Client: The target is a carrier domain-containing protein from Streptomycetaceae, possibly just one domain of it: MYDILTSILTSRFRVKPELIRPDAPVRALGLDSLFMVELSLVLRKDPGVHVEVGDLLGADTLAELARAIERKHHASA

The starting binder is an antibody Fv, with each chain numbered sequentially: VH: QVQLQQSGPELVKPGASVKISCKASGYTFTDYAMSWVKQRPGEGPEWIGRIIPVLDEISSTGKFKDKATLTADKSSNTAYIHLSSLTSEDSAVYFCARIGEGLAETYWGQGTTLTVSS VL: DIQMTQSPASLSASVGEAVTITCRLSENVGALLAWYQQKQGKSPQLLVYRADFLAEGVPSRFSGSGSGTQFSLKINSLQPEDFGTYYCQHVGGSSSTFGGGTKLEIK

Computed backbone of the complex, before any changes:
């Protein structure tokens, strides 16, 4: 899930690759509540994971965000 | 099949208030944000603000902070804009629009014409 | 406050021609720019988001480009349905701003 997330951030959200690391603060990447709405929509199309915005807002780092997405993917599988 | 159906035209006197509705259908209302846009005759669109219904989170431009109040009713899939202390400057078409990819307004309501006349 | 200058304000062109509309901003906004088409009496319709992503159902003769402070919308081989008014929009986290518009008319 982490690699999928970083691919979305660099290709669609245009986050600079040098800012991408597991301990990167989500806020430092510009991922506020509105961007989390967009992220949830992107994830539903590809890779096809259904997450709610509330599940994404609890993460402080990219690694935590990836784990939150992965938990929802496994729970809905 | 996504539809944003806005309430009908309003003719009001200066100093009054008005509430315009935007009923959403064909998608999960709480998965998206909704914005409101003002457009006066012969002018370009002017962004008012947006609401994220699932969070009940609102942002608006400073120009509209005291003019417009945005709300949403998740049980009826309806967004509202309340406009207060109306003047002739508020006469315009008001659009609701669903925010999607790129944070852009991807689907638009048909518009609601507000006329403020003495 | 981000200042946006859209140019030209109006443009005349013939069917089959190519046109370019530009949007300049007073600050670097990365790729957070969208383009819309509006027909008289209708709501705007999204053409391009995040500078260069084509919205669903938009013909490939439309393309967006640019980043930072200068952006362009290009329309190759104009069709009769392409005449109308075009707007750029800076999409911000807490606010958004539309450009002043470009009226594209048939020559």
């Amino acid at each position: 899930m982490y690699d999928i997330l970083t691919s979305i951030l660099t290709s669609r959200f245009r986050v600079k690759p040098e800012l991408i690391r597991p301990d990167a603060p989500v806020r430092a990447l510009g991922l506020d509540s509105l961007f989390m709405v967009e992220l949830s929509l992107v994830l539903r199309k590809d890779p096809g994971v259904h997450v709610e915005v509330g599940d994404l807002l609890g993460a402080d780092t990219l690694a935590e965000l990836a784990r939150a997405i992965e938990r929802k993917h496994h729970a809905s599988a | 099949q996504v539809q944003l159906q806005q309430s009908g035209p309003e003719l009001v006197k200066p100093g009054a208030s008005v509430k315009i509705s935007c009923k959403a259908s064909g998608y999960t209302f709480t998965d998206y944000a909704m914005s409101w846009v003002k457009q006066r005759p012969g002018e370009g669109p002017e962004w008012i603000g947006r609401i994220i219904p699932v969070l009940d989170e609102i942002s608006s431009t400073g120009k509209f902070k005291d003019k417009a109040t945005l709300t949403a009713d998740k049980s009826s899939n309806t967004a509202y804009i309340h406009l207060s202390s109306l003047t002739s400057e508020d006469s315009a078409v008001y659009f609701c629009a669903r925010i999607g990819e790129g944070l852009a307004e991807t689907y638009w309501g048909q518009g609601t014409t507000l006329t403020v006349s003495s | 406050d981000i200042q946006m200058t859209q140019s030209p304000a109006s443009l005349s062109a013939s069917v089959g021609e190519a046109v370019t509309i530009t949007c300049r901003l007073s600050e670097n906004v990365g790729a957070l720019l969208a383009w819309y088409q509006q027909k008289q009496g209708k709501s705007p319709q999204l053409l391009v988001y995040r500078a260069d992503f084509l919205a669903e159902g938009v013909p490939s003769r439309f393309s967006g480009s640019g980043s930072g402070t200068q952006f362009s919308l290009k329309i190759n081989s104009l069709q009769p349905e392409d005449f109308g008014t075009y707007y750029c929009q800076h999409v911000g986290g807490s606010s958004s701003t539309f450009g002043g518009g470009t009226k594209l008319e048939i020559k």

What does the site look like?

Consultant: It is mostly helical. The target offers a hydrophobic patch, including Leu34, Phe35, Val37 and Leu41, alongside acidic Glu38 and basic Arg12, Arg14, Arg44 and Lys45. All structures and changes in binding discussed here are predictions, not measurements.

Client: The first design mutates light Leu32 to Tyr and light Asp52 to Phe. The leucine rests on target Phe35, and the aspartate forms a salt bridge with target Arg14. What happens?

Consultant: It comes out behind the starting design in the prediction. Tyr32 only grazes Phe35, and Phe52 lies against Arg14 without pairing charges. Either mutation could be responsible.

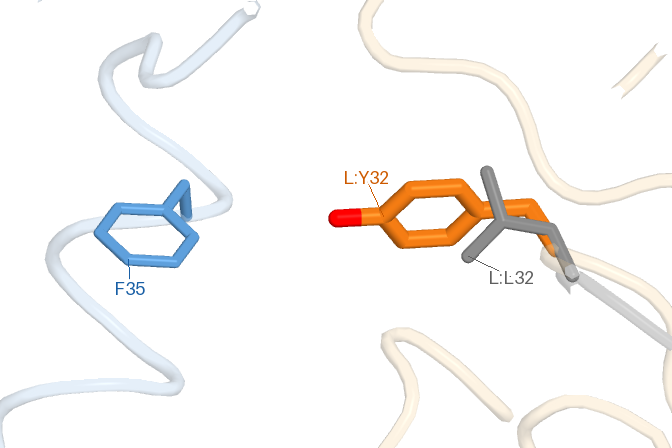
Light Leu32 to Tyr beside target Phe35, with the old side chain gray, the new one orange and target residues blue. In every panel, a dashed line is a polar contact in that particular model; some don't hold up in repeat predictions, and the text doesn't count them.

Client: What about light Gly93 to Leu? This CDR-L3 glycine just brushes target Asp32 and Leu34.

Consultant: Computed binding goes down. Leucine makes only glancing contact with those residues and target Gly30, so it probably adds bulk without finding a pocket.

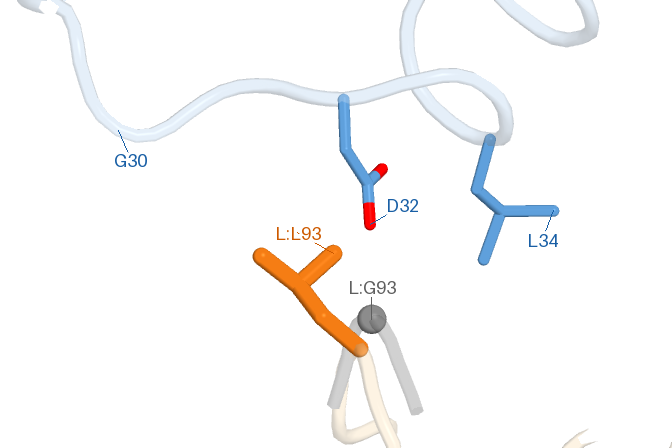
Light Gly93 to Leu near target Gly30, Asp32 and Leu34.

Client: Take heavy Asp31 to Gln with heavy Arg50 to Ala. Asp31 packs and pairs charges with target Arg44, while Arg50 skims target Leu34.

Consultant: The modelled interface deteriorates. Gln31 still leans on Arg44, but the salt bridge is gone, and Ala50 has no lasting target contact. This design cannot tell us which loss matters.

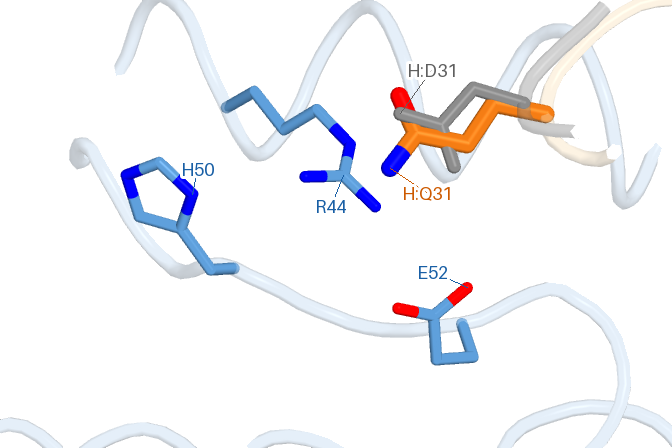
Heavy Asp31 to Gln with target Arg44, His50 and Glu52.

Client: Light Phe53 lightly touches target Ser11, Arg12 and Arg14. How does Phe53 to Tyr fare?

Consultant: The prediction is about level. The added hydroxyl hydrogen-bonds to the backbone of Ser11, perhaps merely replacing a bond that water would make.

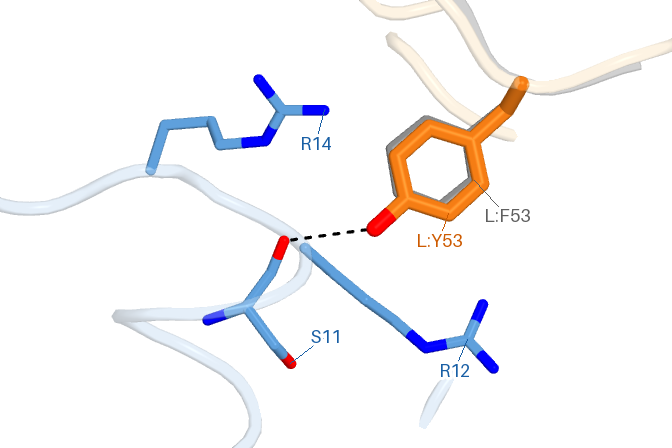
Light Phe53 to Tyr beside target Ser11, Arg12 and Arg14.

Client: And light Asp52 to Gly, at the position that pairs with target Arg14?

Consultant: Computed binding hardly moves, although glycine keeps no steady contact with the target. The salt bridge appears dispensable, as charge pairs exposed to water often are.

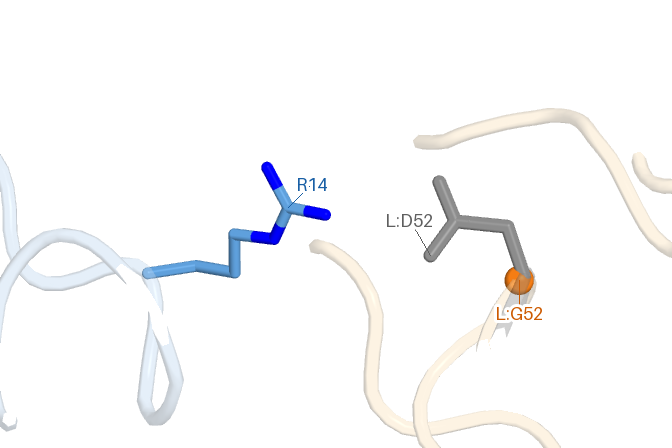
Light Asp52 to Gly near target Arg14.

Client: Heavy Tyr32 sits against target Leu41. What does Tyr32 to Leu do?

Consultant: It comes out roughly even in the prediction. Leucine touches both Leu41 and target Val37. Elsewhere, heavy Glu101 picks up target Val42, while heavy Ile52 loses target Ser33. Aliphatic packing seems to serve about as well as a ring here.

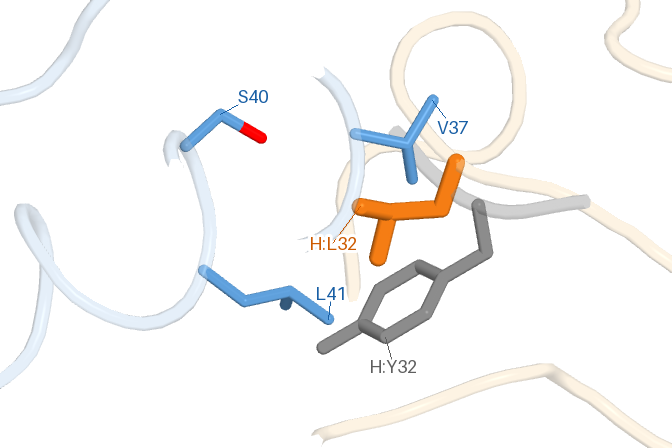
Heavy Tyr32 to Leu with target Val37, Ser40 and Leu41.

Client: Suppose we mutate light Leu32 to Asn, where the leucine rests on target Phe35.

Consultant: The modelled interface improves, making this the running best. Asparagine only brushes Phe35, while heavy Leu55 gains packing against target Val53. A compact polar residue may let the antibody settle differently, though the local contacts do not explain the gain.

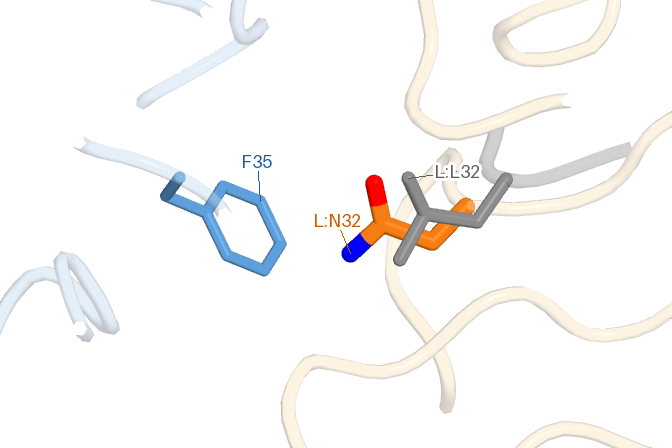
Light Leu32 to Asn beside target Phe35.

Client: Keeping light Asn32, what about heavy Glu101 to Ala? This CDR-H3 glutamate forms salt bridges with target Arg12 and Lys45.

Consultant: Computed binding goes down sharply, and the pose shifts. Ala101 lies against target Leu34 and Phe35, with a backbone hydrogen bond to target Glu38, while heavy Leu103 loses its hold on Leu34 and Phe35. New contacts elsewhere do not compensate. Spanning two positive charges probably lets the glutamate anchor the loop.

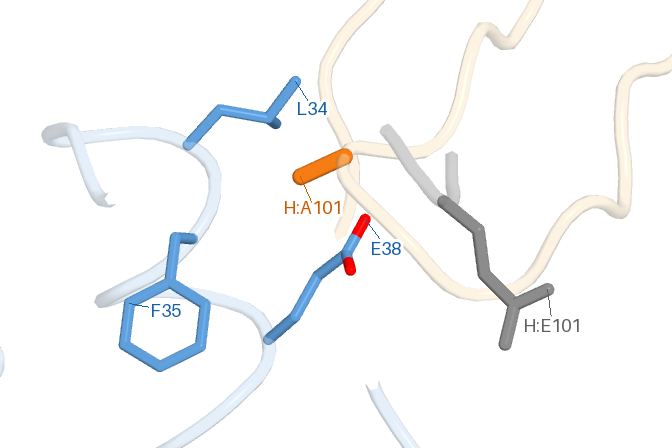
Heavy Glu101 to Ala with target Leu34, Phe35 and Glu38, the old binder laid onto the new pose.

Client: Now heavy Val54 to Ile together with heavy Gly102 to Met. Val54 grazes target Val53, and the backbone of Gly102 hydrogen-bonds to target Glu38.

Consultant: This design falls far behind the running best in the prediction. Ile54 still only grazes Val53. Met102 loses the hydrogen bond, scarcely reaching Glu38 and target Arg12, and heavy Ile52 comes off target Leu34. A side chain at 102 may disturb the loop's close approach, but neither mutation is tested alone.

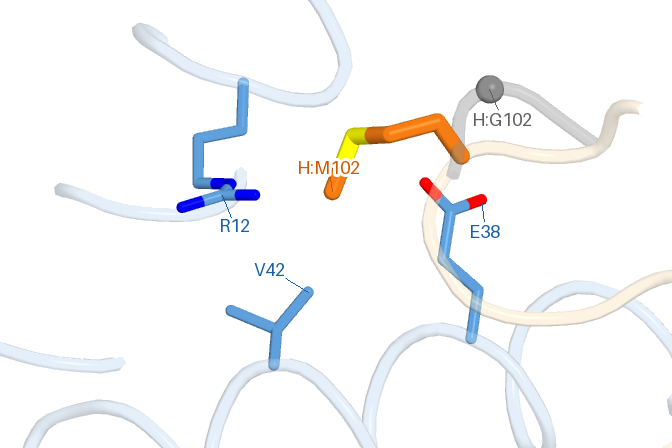
Heavy Gly102 to Met near target Arg12, Glu38 and Val42.

Client: Light Arg50 has a salt bridge to target Glu38 and a hydrogen bond to the backbone of target Arg12. What comes of Arg50 to Tyr?

Consultant: The modelled interface deteriorates. Tyrosine lies against Arg12 and target Phe13 and hydrogen-bonds to Glu38. A neutral hydroxyl is likely a poor substitute for a positive group that can engage both the carboxylate and the backbone.

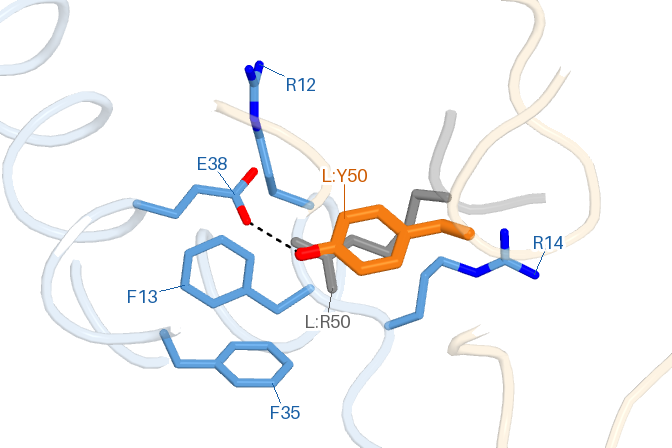
Light Arg50 to Tyr among target Arg12, Phe13, Arg14, Phe35 and Glu38.

Client: How about heavy Asp31 to Leu, again where the aspartate packs and pairs with target Arg44?

Consultant: Computed binding is essentially unchanged. Leucine keeps the packing without the charge, so this salt bridge also looks optional. That casts suspicion on heavy Arg50 to Ala in the earlier pair, although glutamine need not behave like leucine.

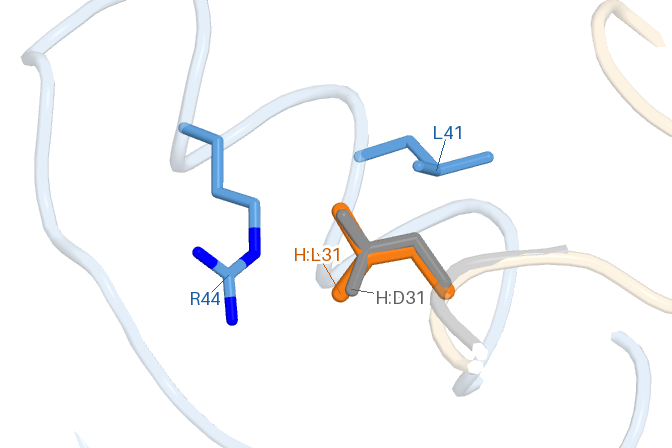
Heavy Asp31 to Leu beside target Leu41 and Arg44.

Client: Light Asn32 is in faint contact with target Phe35. What follows from Asn32 to Tyr?

Consultant: The design comes out far behind in the prediction. Tyrosine hydrogen-bonds to target Glu38, but heavy Leu55 loses target Val53. Both designs with tyrosine here fare poorly and asparagine beats leucine, suggesting that bulk at this position hinders the overall fit.

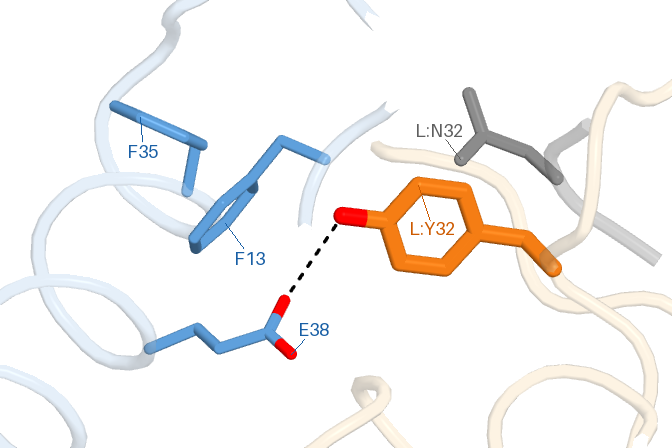
Light Asn32 to Tyr with target Phe13, Phe35 and Glu38.

Client: Heavy Thr106, in CDR-H3, has no stable target contact. What about Thr106 to Asp?

Consultant: Computed binding goes up, and Asp106 joins light Asn32 in the running best. The aspartate makes no stable contact either, but light Tyr49 recovers a hydrogen bond to target Arg12 that the starting design had. The effect is presumably indirect, through loop shape or attraction to the target's basic residues.

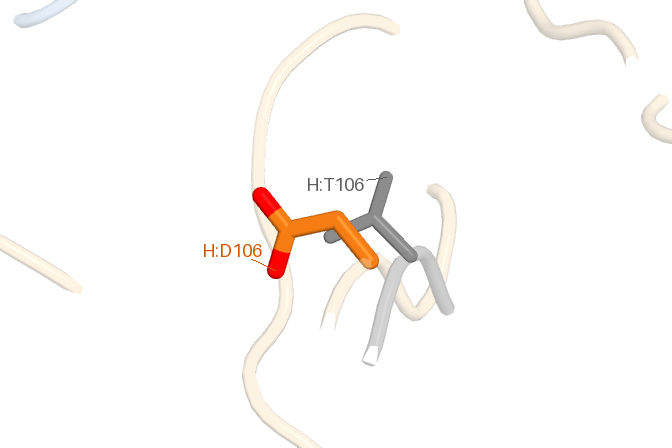
Heavy Thr106 to Asp, with no target residue close enough to draw.

Client: Consider heavy Leu55 to Tyr with light Gly93 to His. Leu55 packs against target Leu57, and Gly93 skims target Asp32, Leu34 and Phe35.

Consultant: The modelled interface deteriorates greatly. Tyr55 touches target Ser33, Val53 and Leu57, while His93 hydrogen-bonds to Asp32 and presses on it and Leu34. However, heavy Ile52 loses target Val37, heavy Leu103 loses Phe35, and light Ala31 loses target Arg14. Either larger residue, or both, may prop the surfaces apart.

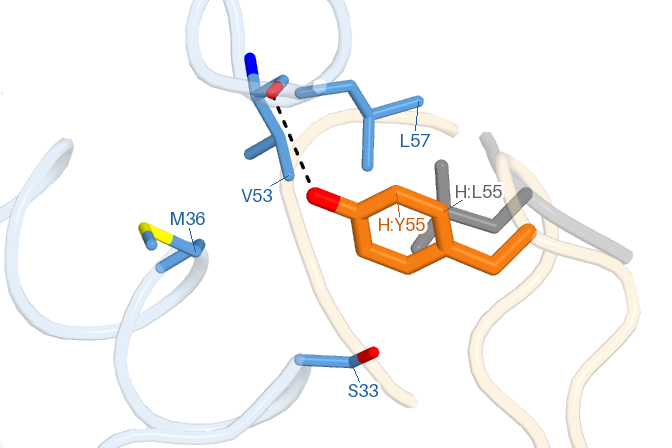
Heavy Leu55 to Tyr with target Ser33, Met36, Val53 and Leu57.

Client: What of heavy Glu105 to Ile plus heavy Asp106 to Asn? Neither current residue steadily touches the target.

Consultant: The prediction shows about a tie, so the running best stays. Neither replacement makes steady contact, and light Tyr49 loses its hydrogen bond to target Arg12. Removing both charges is tolerated, which weakens charge attraction as the explanation for Asp106.

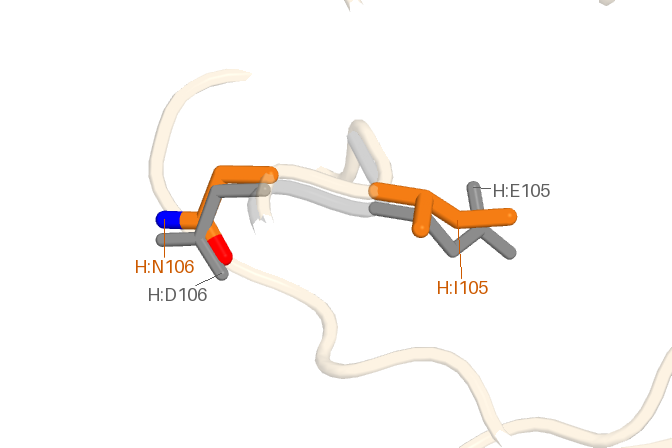
Heavy Glu105 to Ile and Asp106 to Asn, with no target residue close enough to draw.

Client: And light Gly93 to Met alone, starting from those slight contacts with target Asp32, Leu34 and Phe35?

Consultant: Down goes computed binding. Methionine settles against Asp32, but heavy Leu103 loses Phe35. Every design with a side chain here falls behind, so glycine probably leaves needed room or allows a particular backbone shape.

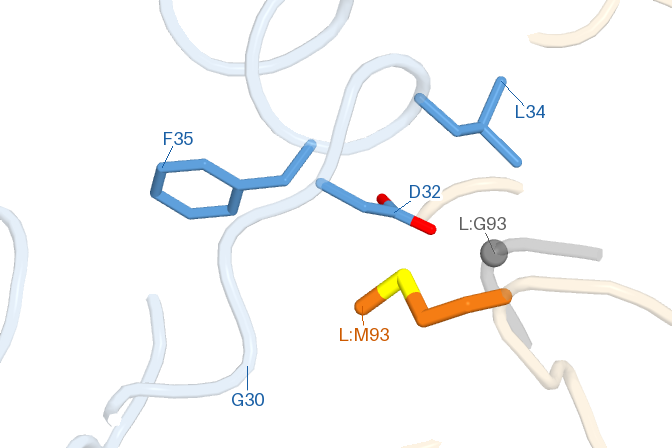
Light Gly93 to Met near target Gly30, Asp32, Leu34 and Phe35.

Client: Take heavy Leu103 to Val with light Tyr49 to Phe. Leu103 lies on target Leu34, Phe35 and Glu38, while Tyr49, a framework residue, hydrogen-bonds to target Arg12.

Consultant: This pair comes out ahead in the prediction and becomes the running best. Valine keeps all of leucine's partners, and Phe49 only brushes Arg12. Heavy Glu101 now packs against Glu38, despite their like charges. The shorter valine may allow closer seating, but the credit cannot be divided between the mutations.

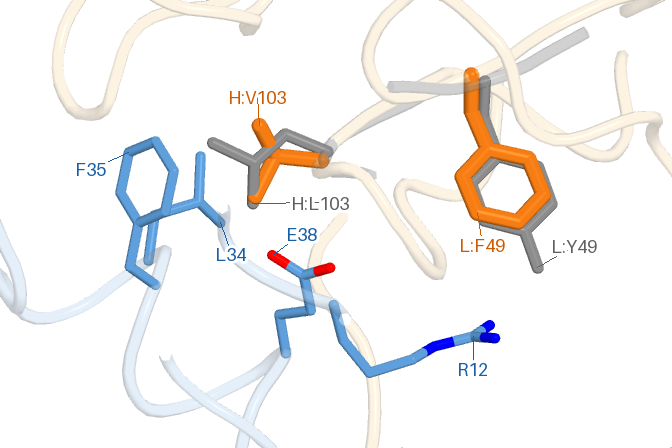
Heavy Leu103 to Val and light Tyr49 to Phe with target Arg12, Leu34, Phe35 and Glu38.

Client: Which design is best overall?

Consultant: That one, carrying light Leu32 to Asn, light Tyr49 to Phe, heavy Leu103 to Val and heavy Thr106 to Asp. It is far ahead of the start in the prediction, and its interface is modelled with confidence. Its sequence is: VH: QVQLQQSGPELVKPGASVKISCKASGYTFTDYAMSWVKQRPGEGPEWIGRIIPVLDEISSTGKFKDKATLTADKSSNTAYIHLSSLTSEDSAVYFCARIGEGVAEDYWGQGTTLTVSS VL: DIQMTQSPASLSASVGEAVTITCRLSENVGANLAWYQQKQGKSPQLLVFRADFLAEGVPSRFSGSGSGTQFSLKINSLQPEDFGTYYCQHVGGSSSTFGGGTKLEIK

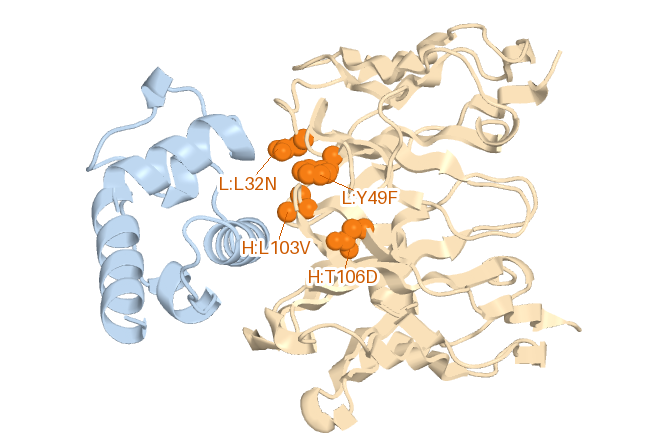
The whole final complex, with the target pale blue, the binder pale orange and side chains that differ from the start as orange spheres.

Client: So what does this target want from a binder?

Consultant: The predictions favor a charged core: glutamate at heavy 101 spanning target Arg12 and Lys45, and arginine at light 50 meeting target Glu38. Glycine at heavy 102 also binds Glu38 through its backbone and seems worth keeping. Beside these, aliphatic residues cover the hydrophobic surface, with heavy Val103 on target Leu34 and Phe35, heavy Ile52 on Leu34 and Val37, and heavy Leu55 on Leu57.

They also favor compact asparagine at light 32, glycine at light 93 and, for less clear reasons, aspartate over threonine at heavy 106. Heavy 31 and 32 and light 52 and 53 tolerate some change, and the salt bridges to target Arg14 and Arg44 each appear expendable. Avoid neutralizing the core charges or adding bulk at light 32 and 93, where even a new contact can come with lower predicted binding.